The target was interleukin-27 subunit beta.

Target sequence: MAPRLLLALALWAGCSPCSGREAPTQSRVWCWAFRYPMAVDCFWTLPPAANSTRPTAFIATYRLGVAAHGESQPCLQPTPEATSCTIPDVQMFSMVPYMLNVTAVHPGGSSSSFVTFVPEHIIKPDPPEGVHLRPVHGQGLRVQWEPPRSWPFPEIFSLKYWIRYKRHGAARFRQVGPIEATSFTLRAVKPHARYCVQVAARDLTDYGQSSHWSLPATASGPLGQ

Starting binder sequence: MKKKFRSKFNLRKMKFRLKKRIKFLKKEIKNSGGSKKKENKKELIFMKIYIKKLKKPLKKEEE

Here is the predicted structure of the unmutated complex.
């Protein structure tokens, strides 16, 4: 009795959450502006396992422009061994790209990698938060959410949203958007059917990329009229 | 849980950068045509909206 019900509930509740701040495929050094324009956050991976010597430290620096004589500044690392750093106080709408250089220090030598970027092109909000659902008699399923807390100026740099939803057990999502508000009523829902709902955010002016989908929320559709 | 981490960010510097972008876009619109002009006009509208939205936070900071 209980074991099959619990397993069935777990399967029916299982909307797949997405990870938040993953690297683009095939990049060894990459940056995102999760908190535009306060900062750009950058990340890198260690050399492949075939290298038997692991780095002991990293030196991360950045500058504006790719010209060799530009002044470099430290990309702020929490520790010398960290594989991430932060560029603070981002210069909005720079006419020249940023260049980040990461030097890995090994016993016996060093190696360097770099990336160039325009902060507005690497905007990627974190997913919306607090997604919750409320059945609304005669109308459908009300979805409400909040902007990601990491997005520092939602009242200035507006976000727009997409909702994806499916009946529990279905293979394909339906999607609605863009939505500028932080709520929306899904009308195309079946009475008593269970739905899995997720929300994603993107910069209103289409800079950068969309967030990953939020943590899922589930609810049943209301009785129809 | 802490409030947003945007205290002390220089809102006046942000306003200045947005104003510079607006000036740049106005110049580009004058010198462009076709889809580039349409894109620049769209961006200009958003930059003006962003400047307007800064008014309330800047007033709070001055007080």
């Amino acid at each position: 009795m209980a074991p099959r019900l619990l397993l069935a509930l777990a399967l029916w509740a299982g909307c797949s959450p997405c990870s938040g701040r993953e690297a683009p495929t095939q990049s060894r050094v990459w940056c995102w502006a999760f908190r535009y324009p306060m900062a750009v956050d950058c990340f890198w991976t260690l050399p492949p396992a075939a290298n038997s010597t692991r780095p002991t430290a990293f030196i991360a620096t950045y500058r504006l422009g790719v010209a060799a004589h530009g002044e470099s500044q430290p990309c702020l690392q929490p520790t010398p061994e960290a594989t991430s750093c932060t560029i603070p106080d981002v210069q909005m709408f720079s006419m020249v790209p940023y260049m980040l250089n990461v030097t890995a220090v090994h016993p016996g030598g060093s190696s360097s990698s770099f990336v160039t970027f325009v902060p507005e092109h690497i905007i990627k909000p974190d997913p919306p938060e607090g997604v919750h659902l409320r059945p609304v008699h005669g109308q459908g399923l009300r979805v409400q959410w909040e902007p990601p807390r990491s997005w520092p100026f939602p009242e200035i740099f507006s976000l727009k949203y997409w909702i994806r939803y499916k009946r529990h057990g279905a293979a394909r999502f339906r999607q609605v958007g863009p939505i500028e508000a932080t709520s929306f009523t899904l009308r195309a829902v079946k009475p008593h059917a269970r739905y899995c709902v997720q929300v994603a955010a993107r910069d209103l002016t289409d800079y950068g990329q969309s967030s990953h989908w939020s943590l899922p929320a589930t609810a049943s559709g209301p009785l129809g009229q | 849980m802490k409030k947003k981490f945007r205290s002390k960010f220089n809102l006046r510097k942000m306003k200045f950068r947005l104003k510079k972008r607006i000036k740049f876009l106005k110049k580009e619109i004058k010198n462009s045509g076709g889809s580039k002009k349409k894109e620049n006009k769209k961006e200009l509208i958003f930059m003006k909206i962003y400047i307007k939205k800064l008014k309330k936070p800047l007033k709070k900071e001055e007080e």

Nothing here was measured experimentally; the structures and the effects on binding are all computed predictions.

The first mutant was F5K+Y50L+L54I. Binder loop residue F5 had grazed target R35 and M38; in helix 2, Y50 had rested against target I156, F157 and T205, and L54 against I156. The combination was a large predicted loss for binding. No reliable pose emerged, and the damage could not be assigned to one replacement. The starting design remained the template, the best design so far.

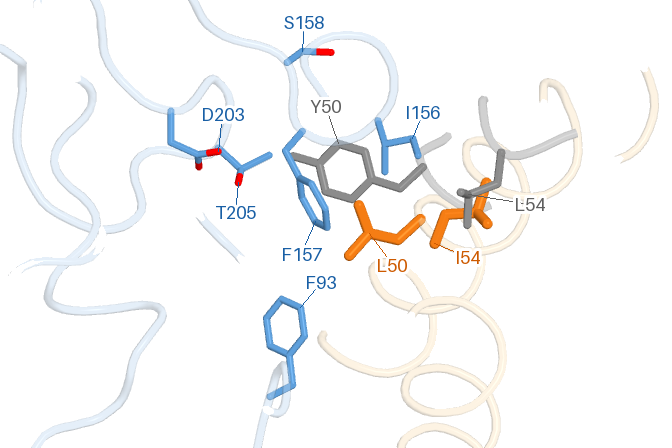
Y50L and L54I near target I156, F157 and T205, with old side chains gray, new ones orange and target residues blue. Here and below, any dashes link polar atoms that lie close in one sampled model; the text goes by what most predictions agree on, which may be fewer bonds.

F24L changed a helix 1 residue that had leaned on target M95. It was annotated as probably a worse binder in the prediction. The mutant could not be placed with confidence; leucine may have lacked the ring's reach toward the methionine.

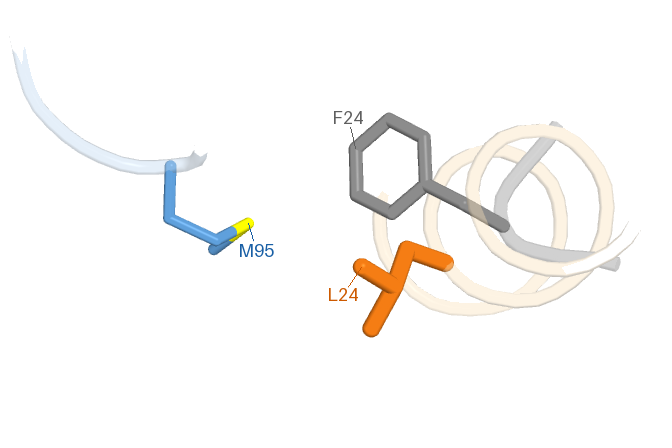
F24L beside target M95.

F9M replaced a helix 1 ring that had touched target P37, M38 and F153. With F9M in place, the binder was predicted to underperform the template. Its pose was uncertain, but a flexible methionine plausibly suited this nonpolar patch less well than a rigid ring.

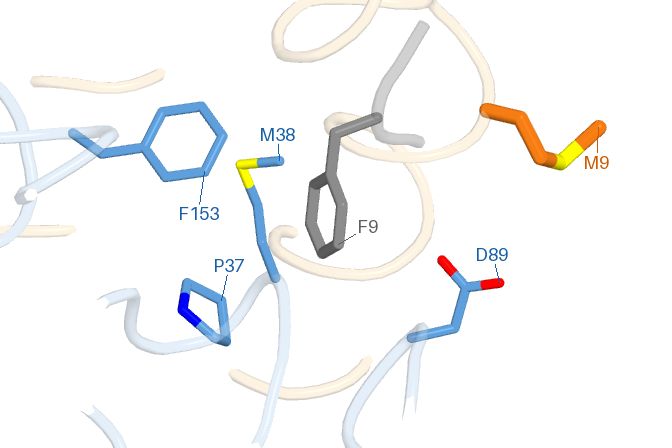
F9M, overlaid on the template's pose, near target P37, M38 and F153.

F5L+R17K+R21A altered the loop residue near target R35 and M38, along with two helix 1 arginines. R17 had contacted target Q91 and M92, hydrogen bonding to the M92 backbone, and R21 had lain against target F93. The set was a computed loss for binding. No dependable pose resulted. Loss of the arginine contacts may have contributed, though no replacement was tested separately.

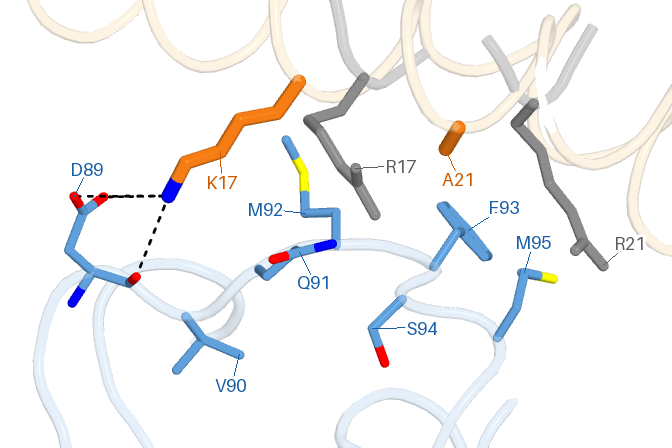
R17K and R21A near target Q91, M92 and F93.

Y50L alone removed the helix 2 ring that had covered target I156, F157 and T205. The prediction marked it as probably a worse binder. It gave no settled pose, and leucine was perhaps too small to span that surface. The drop was smaller than for F5K+Y50L+L54I, suggesting that one or both of the other replacements had added harm.

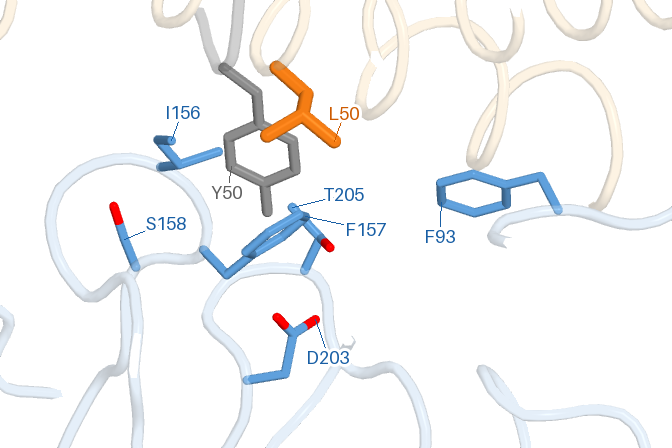
Y50L near target I156, F157 and T205.

F9V+M14E+M47W involved both helices. F9 had touched target P37, M38 and F153; M14 had nestled among target P37, M92, F153, I156 and F157; and M47 had met target F93. This mutant was a large loss for modelled binding. No trustworthy pose was found. Burying a charge at binder position 14 was a plausible cause, inseparable here from the size changes at 9 and 47.

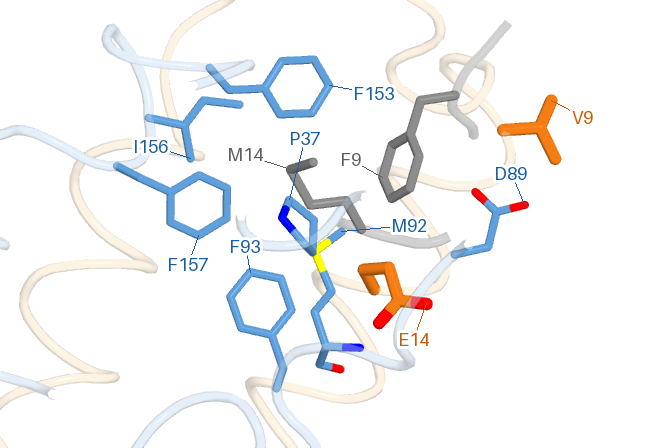
M14E and F9V near target P37, M92, F153 and F157.

F46T put a small polar residue in helix 2, where phenylalanine had contacted target L204 and T205. With it, the binder was predicted to outperform the template. T46 kept the T205 contact, binder K13 reached target D89, and binder Y50 reached target F93, while binder F9 lost its contacts. Removing the bulky ring may have let the helices settle differently. This mutant became the template.

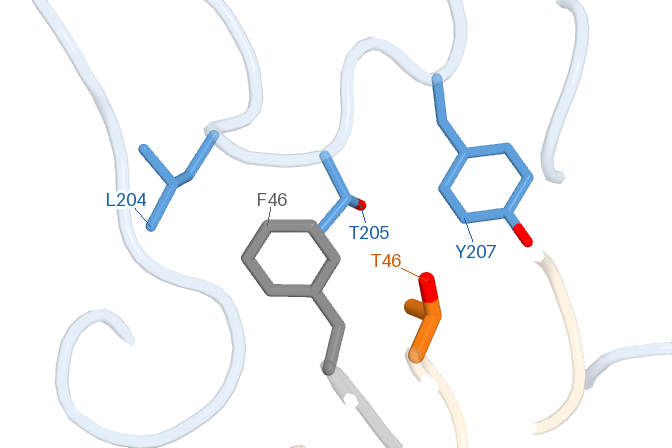
F46T near target L204, T205 and Y207.

E43D shortened a helix 2 acid that, in this template, had only brushed target F93 and Y207. It was a predicted gain for binding. D43 sat against F93 and hydrogen bonded to Y207. Binder K42 gained contact with target Y207 and a hydrogen bond to the target T205 backbone, and binder T46 reached F93. Binder K13 and M14 lost contact with target D89 and P37, respectively, and binder Y50 lost a hydrogen bond to T205. The shorter acid probably let this part of helix 2 fit more closely. E43D was carried forward.

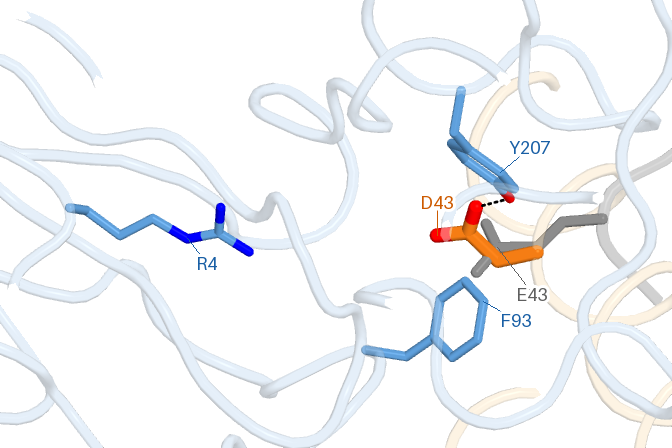
E43D near target F93 and Y207.

F9L changed the helix 1 ring, which in the new template again touched target P37, M38 and F153. It was annotated as probably a worse binder by computation. L9 held no lasting contact, and binder P57 came away from target I156. As with methionine, a nonaromatic side chain seemed a poor substitute.

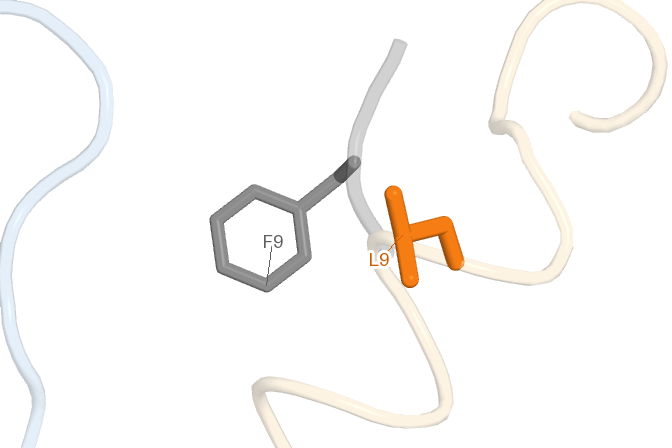
F9L, with the template overlaid on the mutant's pose and no target residue near enough to draw.

L25H altered a helix 1 residue that had no consistent target contact. With L25H in place, the binder matched the template in predicted binding. H25 touched target M95, but the added contact brought no evident benefit, and the replacement was not kept.

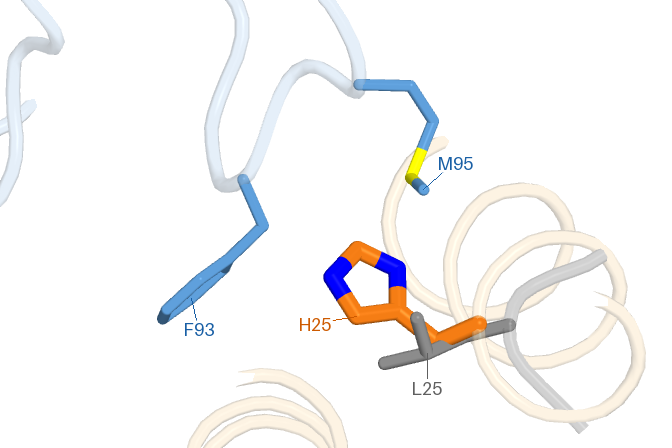
L25H near target F93 and M95.

L11F enlarged a helix 1 residue that had rested on target F153. It was binding-neutral in the prediction. F11 touched both F153 and target I156, suggesting room for a ring but little need for one. The template kept leucine.

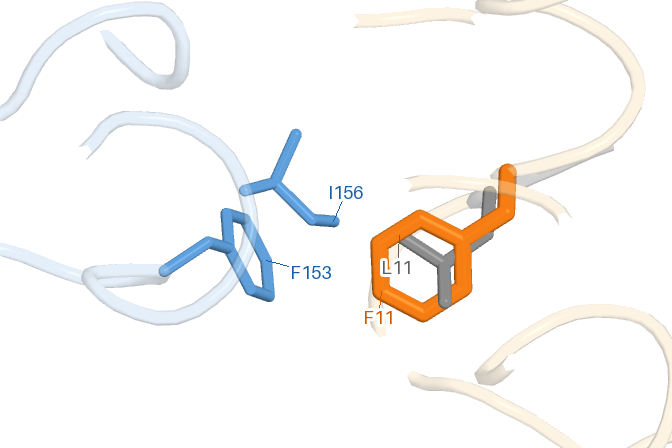
L11F near target F153 and I156.

R21K replaced the helix 1 arginine that now contacted target F93 and M95 and hydrogen bonded to the F93 backbone. The computed verdict was probably a neutral change. K21 lay against target M92 and F93 without the hydrogen bond, and binder Y50 also reached M92. The new packing may have offset what was lost. The template was unchanged.

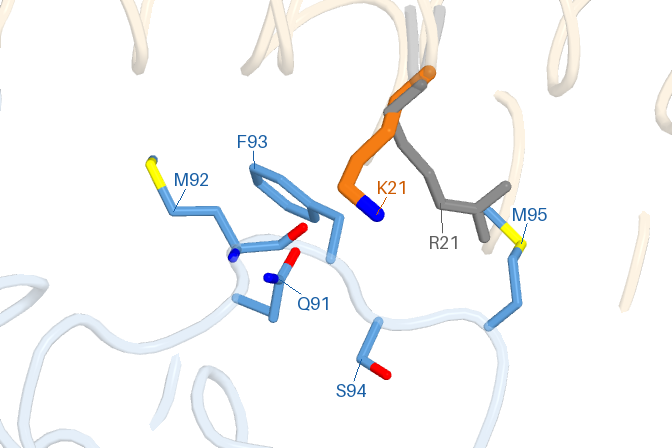
R21K near target M92, F93 and M95.

D43E+M47I+E62D changed two helix 2 residues and a loop residue with no steady contact. D43 and M47 had both touched target F93, and D43 had hydrogen bonded to target Y207. With these replacements, the binder was predicted to underperform the template by a wide margin. E43 and I47 still touched F93, but the hydrogen bond was gone, as were binder R17's salt bridge to target D89 and binder P57's contact with target I156. Undoing E43D likely contributed, and β-branched isoleucine may have added to the cost.

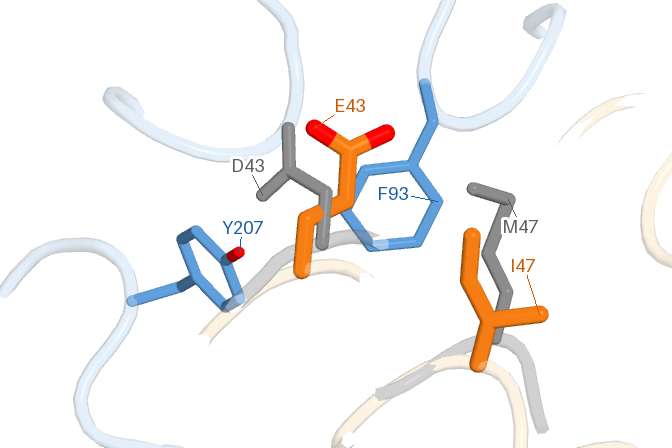
D43E and M47I near target F93 and Y207.

L18E placed an acid in helix 1, where leucine had packed against target M92 and F93. It was a large predicted loss for binding. No convincing pose remained, probably because a carboxylate would have to shed water to lie against two nonpolar side chains.

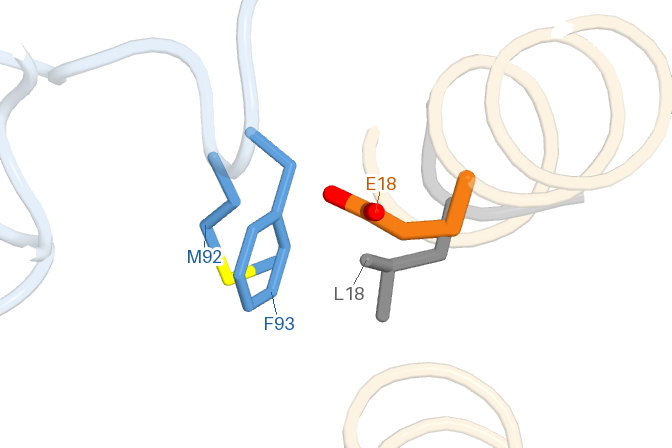
L18E near target M92 and F93.

In R6L+R21W+F24E, loop residue R6 had formed a salt bridge with target E155. In helix 1, R21 had engaged target F93 and M95, and F24 had touched M95. The prediction marked this mutant as probably a much worse binder. Without a reliable pose, the removal of the salt bridge, the bulk of tryptophan and the acid beside methionine all remained possible causes.

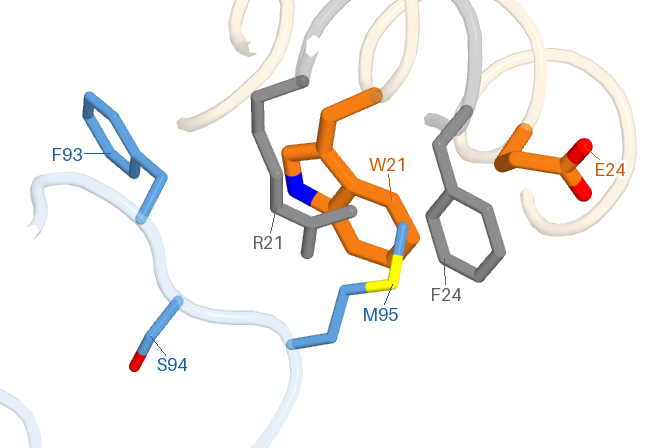
R21W and F24E near target F93, S94 and M95.

R17E+R21Y+P57Y changed R17, which had paired with target D89; R21, which had hydrogen bonded to the target F93 backbone; and helix 2 residue P57, which had touched target I156. With this set, the binder was expected to underperform the template. E17 made no stable contact, Y21 leaned on F93, and Y57 met target E155 and I156. Binder Y50 gained a hydrogen bond to target D203 and binder K53 packed against target S158, but binder L18 lost target M92 and binder K42 lost target T205 and Y207. Repulsion between E17 and D89 was a plausible but unisolated cause.

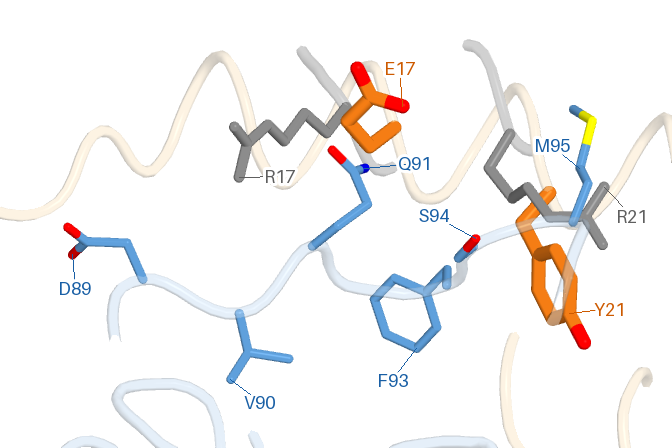
R21Y and R17E near target D89, F93 and M95.

R21I altered only the helix 1 arginine that had contacted target F93 and M95. It was a large loss for computed binding. The binder adopted a different pose, with I21 against target I156. Since lysine had been tolerated without the backbone hydrogen bond, the likelier problem was isoleucine's short, branched, wholly nonpolar side chain.

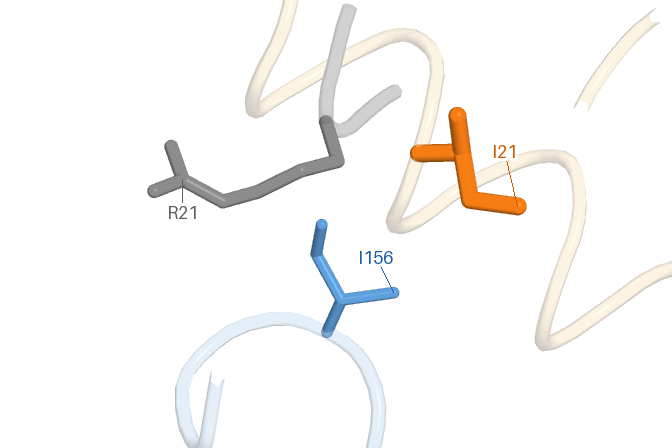
R21I near target I156, with the template overlaid on the mutant's pose.

M14F+R21Q+P57E spanned both helices. M14 had contacted target M92, F153 and F157, R21 had engaged target F93 and M95, and P57 had touched target I156. It was annotated as probably a better binder in the prediction. F14 kept methionine's partners and added target P37 and M38, Q21 preserved the hydrogen bond to the F93 backbone, and E57 lay against target E155 and I156. The ring may have filled the nonpolar pocket more fully, but no replacement could be credited alone. All three were kept.

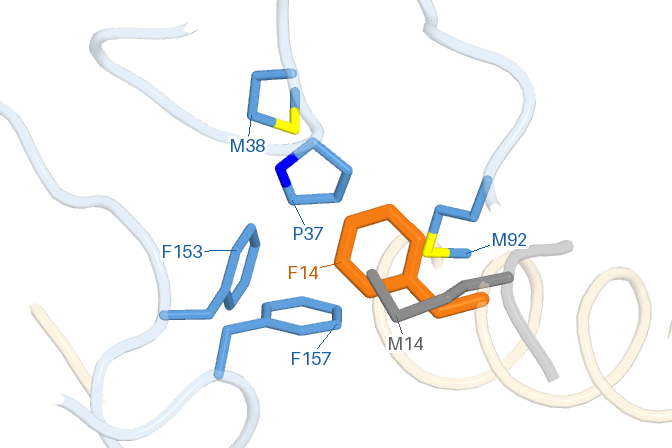
M14F among target P37, M38, M92, F153 and F157.

The best design overall was M14F+R21Q+E43D+F46T+P57E, with a confidently modelled interface and far better predicted binding than the start.

Final binder sequence: MKKKFRSKFNLRKFKFRLKKQIKFLKKEIKNSGGSKKKENKKDLITMKIYIKKLKKELKKEEE

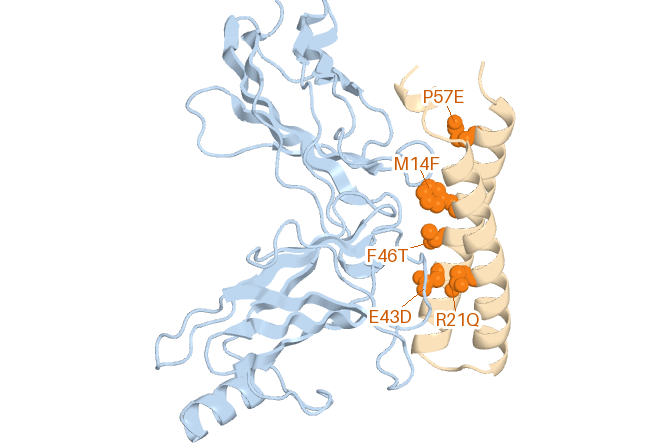
The whole final complex, with the target pale blue, the binder pale orange and side chains that differ from the start as orange spheres.

Overall, the predictions favored nonpolar cover for target M92, F93, F153, I156 and F157. Binder F14, L18 and Y50 supplied much of it, supported by L11, M47 and L54. Aromatic rings at binder positions 9, 24 and 50 did better than the nonaromatic replacements tried, although F9 and F24 made no steady contact in the final model.

Around that core, the predictions favored a small threonine at binder position 46 and a short aspartate at 43, hydrogen bonded to target Y207. The best model also paired binder K13 and R17 with target D89, and binder position 21 accommodated flexible side chains with polar tips: arginine, lysine or glutamine. The predictions disfavored an acid at binder position 18 and isoleucine at 21. Acids at 14, 17 or 24 and aromatic rings at 21 also looked unfavorable, but were seen only alongside other replacements.